# Designing a minibinder against archaeal SRP19

The target is the signal recognition particle 19 kDa protein (SRP19) from Archaea, part of the machinery that directs new proteins to the membrane. The site spans strands, loops and helices, and mixes hydrophobic patches with many lysines and arginines. An 89-residue helical minibinder meets it mainly through helices 1 and 4.

Target sequence: MRDHSKWVIWPEYLDARRSRKEGRRVPLNLAIPKPTIKEIIKSAKMLDLNPVYVEDKKYPKNWWASKGLVLVDKKASKEKILKMIAQKIRELRST

Starting binder: SLELLILFNLLFDAIDMVMDLLRENPQFQQYIDELKEIREKYEEAEEEGTREKAIAMAEDIIAFLEKVGDDEDVVHWREKAEEILKAAQ

Predicted starting complex, target first:
Amino acid sequence: MRDHSKWVIWPEYLDARRSRKEGRRVPLNLAIPKPTIKEIIKSAKMLDLNPVYVEDKKYPKNWWASKGLVLVDKKASKEKILKMIAQKIRELRST
Amino acid sequence: SLELLILFNLLFDAIDMVMDLLRENPQFQQYIDELKEIREKYEEAEEEGTREKAIAMAEDIIAFLEKVGDDEDVVHWREKAEEILKAAQ
């Protein structure tokens, strides 16, 4: 039950350096170059999404470049969550 | 399990990316409803999914993309679905 309550967030979903074929899932105007796991965790905490970091050691690499992933609460659609996290990272970087 | 959560997240993400591909290209508009039906067929698997359902879902996605054709972007996503199938097996 607990596992299906989370979205899987790969850093590549938010990465302005990647094409959509390379895994980007947000529009370029919301994307961030080279997003980090730390930034995703910090942003998700500020959004009350209860993030959980998962290292890549226990799972075969997916098709993206692996640095691990972050699990977040399903408080909205995955598309909306990805955009909210991207926007929050942009805000954090501007301070 | 964490493995099954990741596999189904990858499969649903692949469907969503393919849906964007189909919607953005007029030559693929006719395939949109079929992909929606595949998504609906497995919607409960995110909560109650098994390894066997992940394999079946990946196989359905691969067969669908083979039907769509040999466009470079279609082949790209078919190859990604094949990687997910291999990971599920």
């Amino acid at each position: 039950m607990r596992d299906h309550s989370k979205w899987v967030i790969w850093p590549e979903y938010l990465d302005a350096r990647r094409s959509r074929k390379e895994g980007r899932r947000v529009p370029l105007n919301l994307a961030i170059p080279k997003p980090t796991i730390k930034e995703i965790i910090k942003s998700a905490k500020m959004l009350d999404l209860n993030p959980v970091y998962v290292e890549d050691k226990k799972y075969p690499k997916n098709w993206w470049a692996s640095k691990g992933l972050v699990l977040v609460d399903k408080k909205a659609s995955k598309e909306k969550i990805l955009k909210m996290i991207a926007q929050k990272i942009r805000e954090l970087r501007s301070t | 399990s964490l493995e099954l959560l990741i596999l189904f997240n990858l499969l649903f993400d692949a469907i969503d990316m393919v849906m964007d591909l189909l919607r953005e290209n007029p030559q693929f508009q006719q395939y949109i409803d079929e992909l929606k039906e595949i998504r609906e067929k497995y919607e409960e698997a995110e909560e109650e999914g098994t390894r066997e359902k992940a394999i079946a879902m990946a196989e359905d996605i691969i067969a669908f993309l083979e039907k769509v054709g040999d466009d470079e972007d279609v082949v790209h996503w078919r190859e990604k679905a094949e990687e997910i199938l291999k990971a599920a097996q």

All structures and changes in binding described here are computed predictions, not measurements. Each step makes one swap in the binder and compares the result with the working design, the best one up to that point.

## Step 1: E3->F

Q: Binder E3, early in helix 1, rests against target Y59. What does E3->F do?

A: Predicted binding stays about the same, so E3 remains. The phenylalanine leans on target P60 instead, apparently trading one contact for another of similar worth.

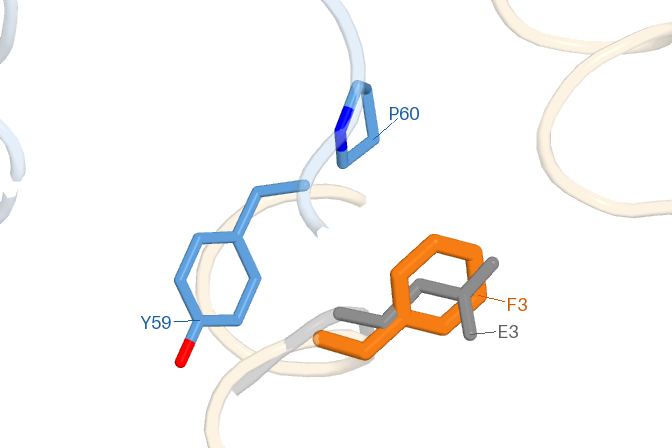
E3->F beside target Y59 and P60, with the old side chain gray, the new one orange and target residues blue. The close-ups each come from a single predicted structure, whose polar contacts are dashed; the discussion ignores those that don't recur across predictions.

## Step 2: N9->W

Q: In helix 1, binder N9 lies against target V8 and hydrogen-bonds to its backbone and to target K78. How does N9->W fare?

A: The variant is predicted to bind far more weakly and is dropped. It has no reliable modelled placement, so its contacts are unknown. Tryptophan is probably too bulky for a spot that fits a small amide.

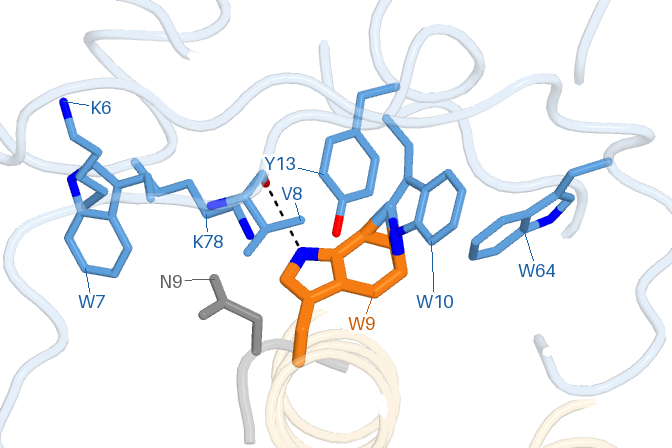
N9->W with target V8, W10, Y13 and K78.

## Step 3: D16->G

Q: Binder D16, further along helix 1, forms a salt bridge with target R25. What follows from D16->G?

A: Little changes in predicted binding, and D16 stays. Glycine makes no lasting contact and binder N9 loses its hydrogen bonds, while binder L2 gains target V54 and Y59. Either the bridge is worth little or the new packing offsets the losses.

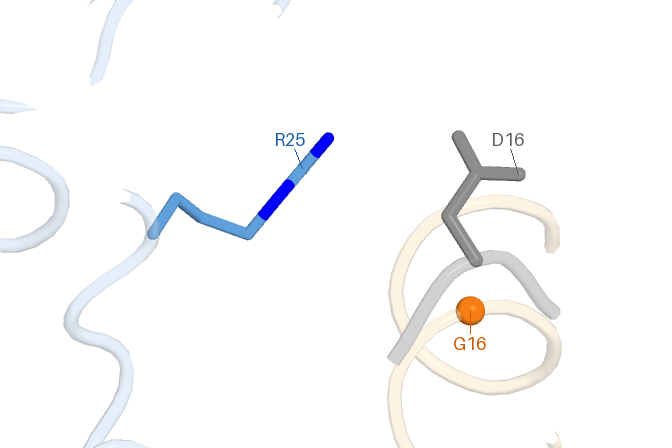
D16->G next to target R25.

## Step 4: E47->F

Q: Binder E47, in helix 2, touches H4 in a target loop. What is the effect of E47->F?

A: The variant is predicted to bind about as tightly as before and is set aside. F47 hydrogen-bonds to target H4 through backbone, so the ring itself seems to add nothing.

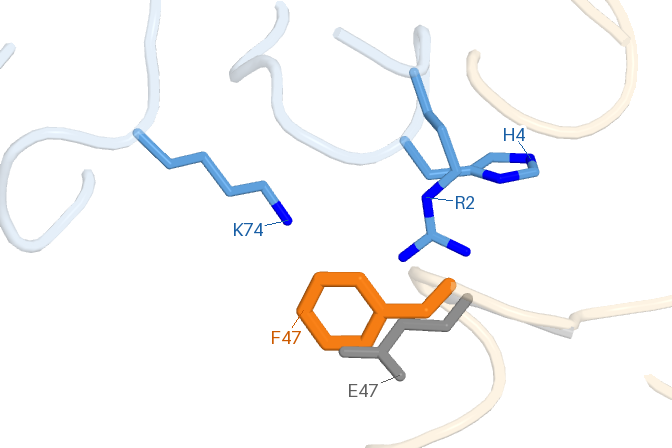
E47->F near target R2, H4 and K74.

## Step 5: E47->K

Q: E47->K reverses the charge of that same binder glutamate beside target H4. What happens?

A: This version is predicted to bind more tightly and becomes the working design. The lysine has no consistent partner on the target, so the contacts do not explain the gain.

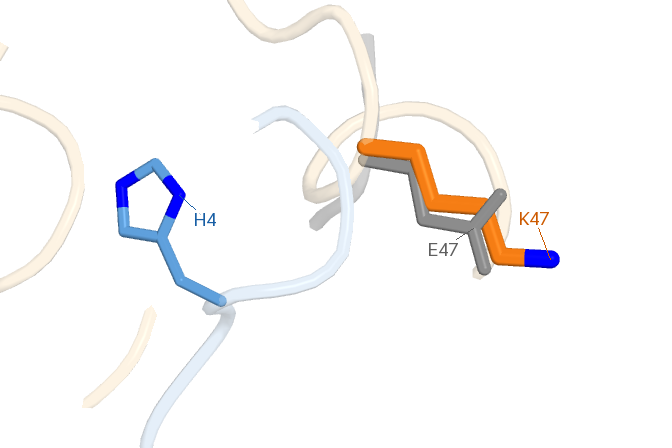
E47->K beside target H4.

## Step 6: M17->N

Q: Binder M17, in helix 1, lies against target G23 and R25. How does M17->N compare?

A: Weaker binding is predicted, so methionine stays. Asparagine only grazes target R20 and W63, and binder D13 loses its packing against target R25 and K78. A short, polar side chain likely cannot fill the space that methionine covers.

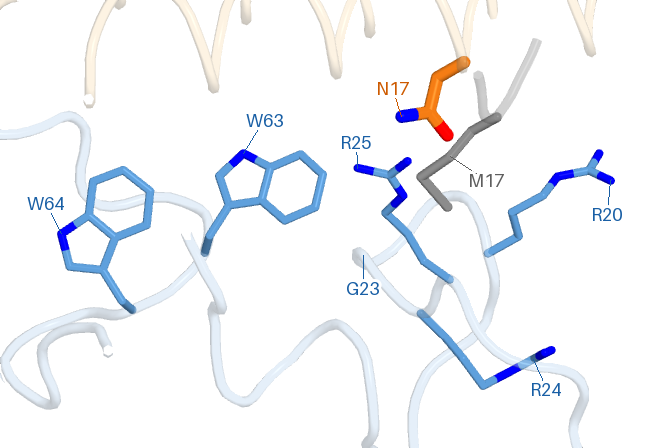
M17->N among target R20, G23, R25 and W63.

## Step 7: A14->L

Q: Binder A14, also in helix 1, has no regular contact with the target. What comes of A14->L?

A: The design is predicted to bind more tightly, and L14 is carried forward. Leucine makes no stable target contact either, but binder L7, L10 and M17 gain contacts with target Y59, W64 and W63, respectively. The larger side chain may act indirectly, settling its neighbours against these aromatic rings.

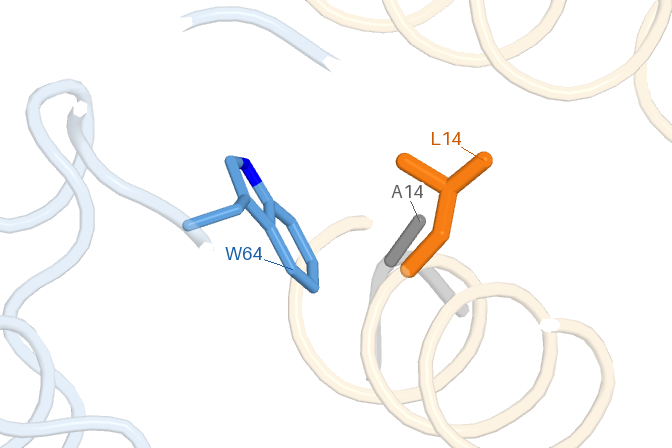
A14->L with target W64.

## Step 8: L10->W

Q: Binder L10 sits in helix 1 against target W10, Y59 and W64. Where does L10->W lead?

A: It is predicted to bind more weakly, and leucine is retained. The new ring touches target W10 and the loop from P60 to W63, but it, binder L7 and binder A87 all lack the earlier contact with target Y59. The bulk probably disturbs a better fit, even while reaching further.

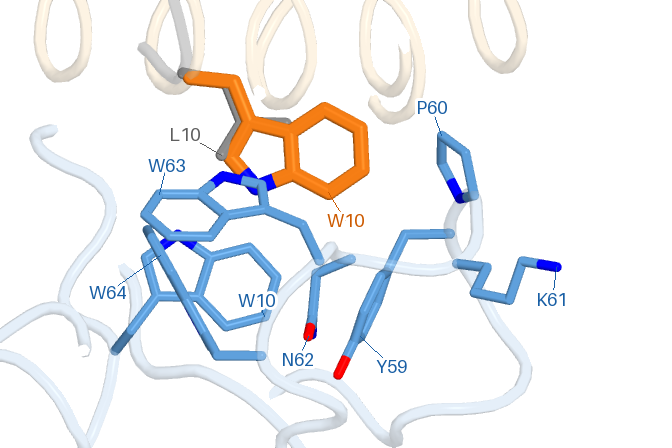
L10->W with target W10 and the loop from Y59 to W64.

## Step 9: D13->N

Q: In helix 1, binder D13 hydrogen-bonds to target Y13 and forms salt bridges with target R25 and K78, nestling against all of them. What does D13->N do?

A: The prediction is for much weaker binding, so the swap is discarded. Asparagine keeps the hydrogen bond and touches target W64, but the salt bridges vanish, as do binder N9's bonds to target V8 and K78. Since the side chains are nearly the same size, the negative charge is probably what matters.

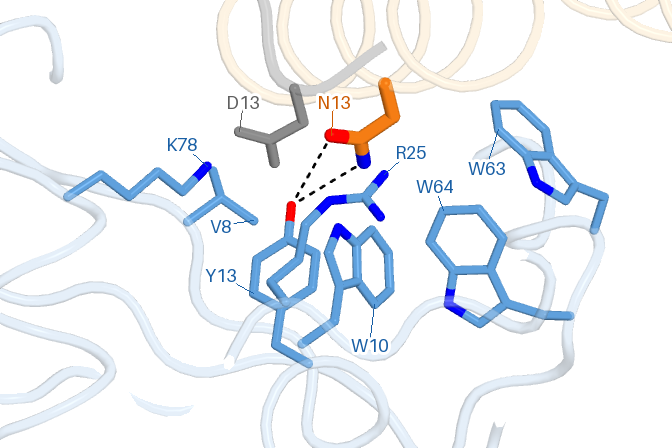
D13->N with target Y13, R25, W64 and K78.

## Step 10: K80->F

Q: Binder K80, in helix 4, leans on target W63. What is the result of K80->F?

A: Tighter binding is predicted, and F80 joins K47 and L14 in the working design. The binder settles into a different position, with the ring against target Y59, P60 and K61. Binder I6 and L7 leave target Y59, while binder H76 reaches target K61 and binder K47 gains a backbone hydrogen bond with target R2. Phenylalanine likely suits the loop's tyrosine and proline, and removing a positive charge near K61 may also help.

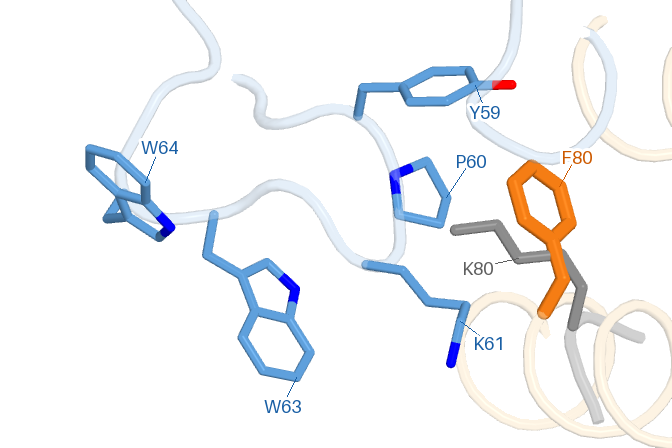
K80->F with target Y59, P60, K61 and W63.

## Step 11: D73->E

Q: Binder D73, in helix 4, makes a salt bridge with target K21. Does D73->E change anything?

A: Predicted binding hardly moves, and D73 is kept. The longer glutamate does not hold the bridge, which may be dispensable because binder E72 also pairs with K21.

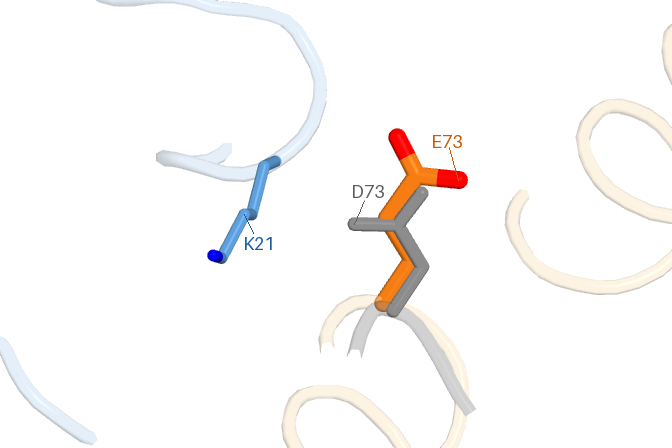
D73->E beside target K21.

## Step 12: D13->Y

Q: Binder D13 still links target Y13, R25 and K78. How does D13->Y turn out?

A: This variant is predicted to bind much more weakly and goes no further. Its position on the target is too uncertain to read contacts from. Like asparagine, tyrosine lacks the charge that appears to be needed here, and it adds bulk as well.

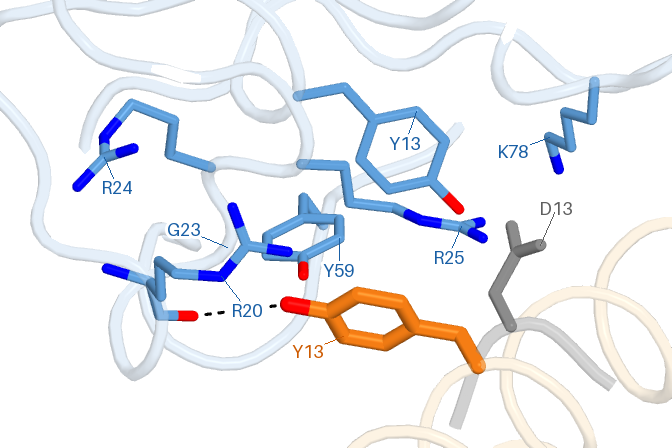
D13->Y among target Y13, R25 and K78.

## Step 13: H76->E

Q: Binder H76, in helix 4, touches target K21 and K61 and hydrogen-bonds to the K21 backbone. What about H76->E?

A: Predicted binding becomes far weaker, so histidine stays. Glutamate still touches K21, but loses the hydrogen bond and the K61 contact, and binder E83 also lets go of K61. Histidine can donate a hydrogen bond to a backbone carbonyl, whereas charged glutamate cannot. That probably outweighs any attraction to the lysines.

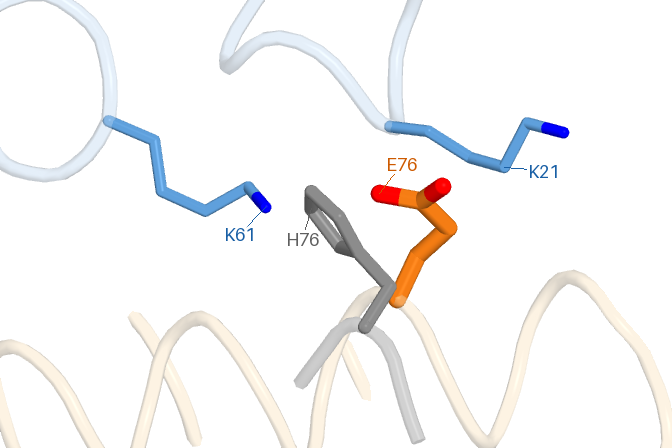
H76->E with target K21 and K61.

## Step 14: K47->E

Q: Binder K47, in helix 2, now has a backbone hydrogen bond with target R2. What happens when K47->E restores the original residue?

A: The two versions are predicted to bind about equally, and K47 remains. Glutamate makes no persistent target contact. Lysine's earlier advantage does not reappear with L14 and F80 present, so it may depend on the rest of the design.

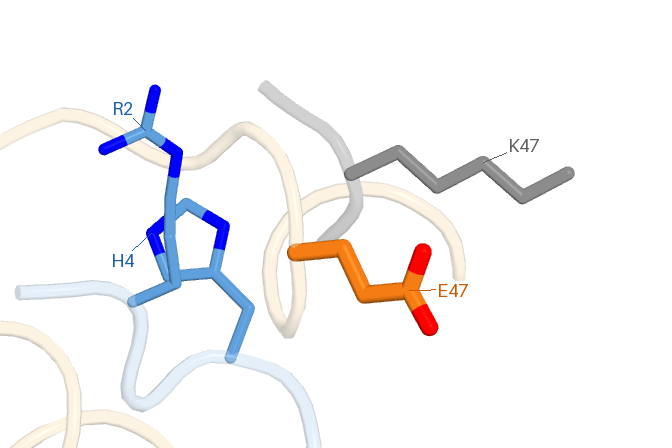
K47->E near target R2 and H4.

## Step 15: W77->E

Q: Binder W77, in helix 4, now lies against target K21. How does W77->E perform?

A: The variant is predicted to bind more weakly and is not kept. Glutamate finds no lasting partner, and binder E83 loses its contact with target P60 and its bond to the K61 backbone. The broad ring probably supports the lysine's hydrocarbon stem in a way that an acid cannot.

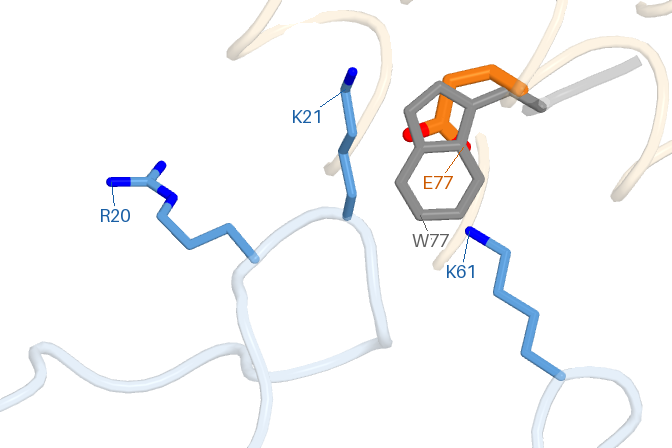
W77->E with target R20, K21 and K61.

## Step 16: M17->F

Q: At this point binder M17 touches only target R25. What does M17->F bring?

A: Binding is predicted to weaken, leaving M17 in place. The ring contacts target Y13, G23 and R25, but binder H76 and E79 lose their hold on target K61. A rigid ring may nudge the binder out of position where flexible methionine adapts.

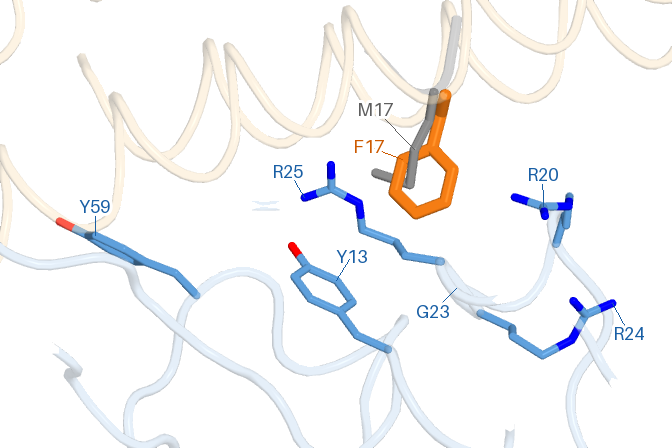
M17->F among target Y13, G23 and R25.

## Step 17: E79->K

Q: Binder E79, in helix 4, forms a salt bridge with target K61. What follows E79->K?

A: The design is predicted to bind more weakly, so E79 is retained. The new lysine has no stable partner, and binder H76 also parts from K61. Replacing an attractive charge with a repulsive one is the likely cause.

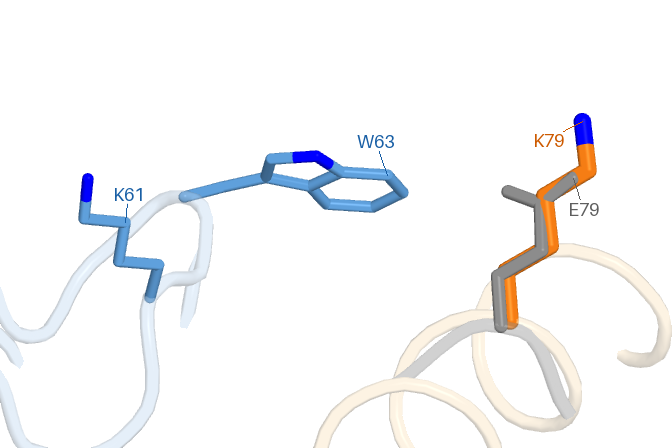
E79->K near target K61 and W63.

## Step 18: M17->K

Q: M17->K replaces the binder methionine resting on target R25 with a similarly long, charged side chain. How does it fare?

A: Far weaker binding is predicted, and the swap is rejected. Lysine still touches R25 and hydrogen-bonds to the backbone of target R20 and R24, but its charge sits close to that of R20. Binder E72 also loses its bridge to target K21. Repulsion probably explains why this costs more than asparagine or phenylalanine did.

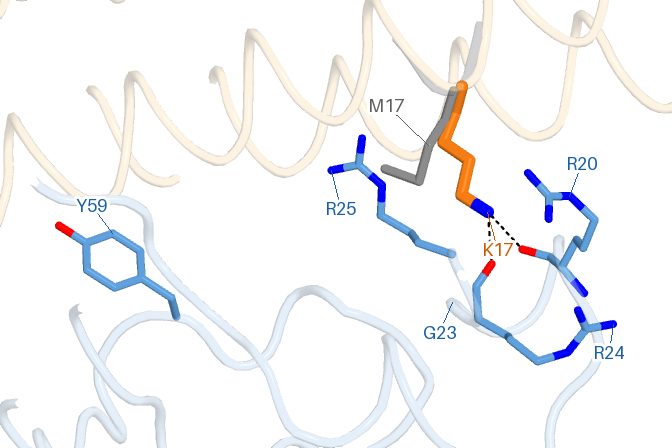
M17->K among target R20, R24 and R25.

## The resulting design

The best design overall carries A14->L, E47->K and K80->F. It is predicted to bind far more tightly than the starting binder, and its interface is modelled with confidence.

Final binder: SLELLILFNLLFDLIDMVMDLLRENPQFQQYIDELKEIREKYEEAEKEGTREKAIAMAEDIIAFLEKVGDDEDVVHWREFAEEILKAAQ

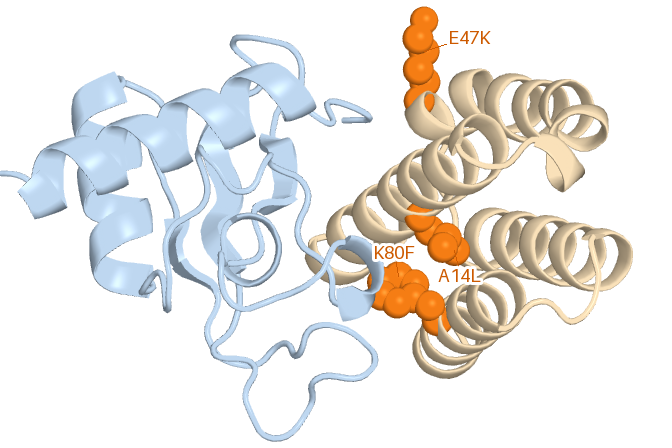
The whole final complex, with the target pale blue, the binder pale orange and side chains that differ from the start as orange spheres.

## What this target wants from a binder

On binder helix 1, the predictions favor a negative charge at position 13, where aspartate meets target Y13, R25 and K78. Around it they prefer a small amide at 9 beside target V8, leucine at 10 against target W10, Y59 and P60, and flexible, uncharged methionine at 17 against target R25. Leucine is favored over alanine at 14, apparently as indirect support.

On binder helix 4, they favor phenylalanine at 80 against the target's Y59 to K61 loop and an acid at 79 facing target K61. Target K21 is best served by histidine at 76, which bonds to its backbone, and tryptophan at 77, which lies against it.

Binder positions 3, 16 and 73 tolerate the swaps tried, and lysine's benefit at 47 depends on context. The predictions argue against tryptophan at 9 or 10, phenylalanine or asparagine at 17, loss of the charge at 13, and lysine at 17 or 79. Although the site is rich in positive charge, they also disfavor acids at 76 and 77, where hydrogen bonding and shape seem to count for more.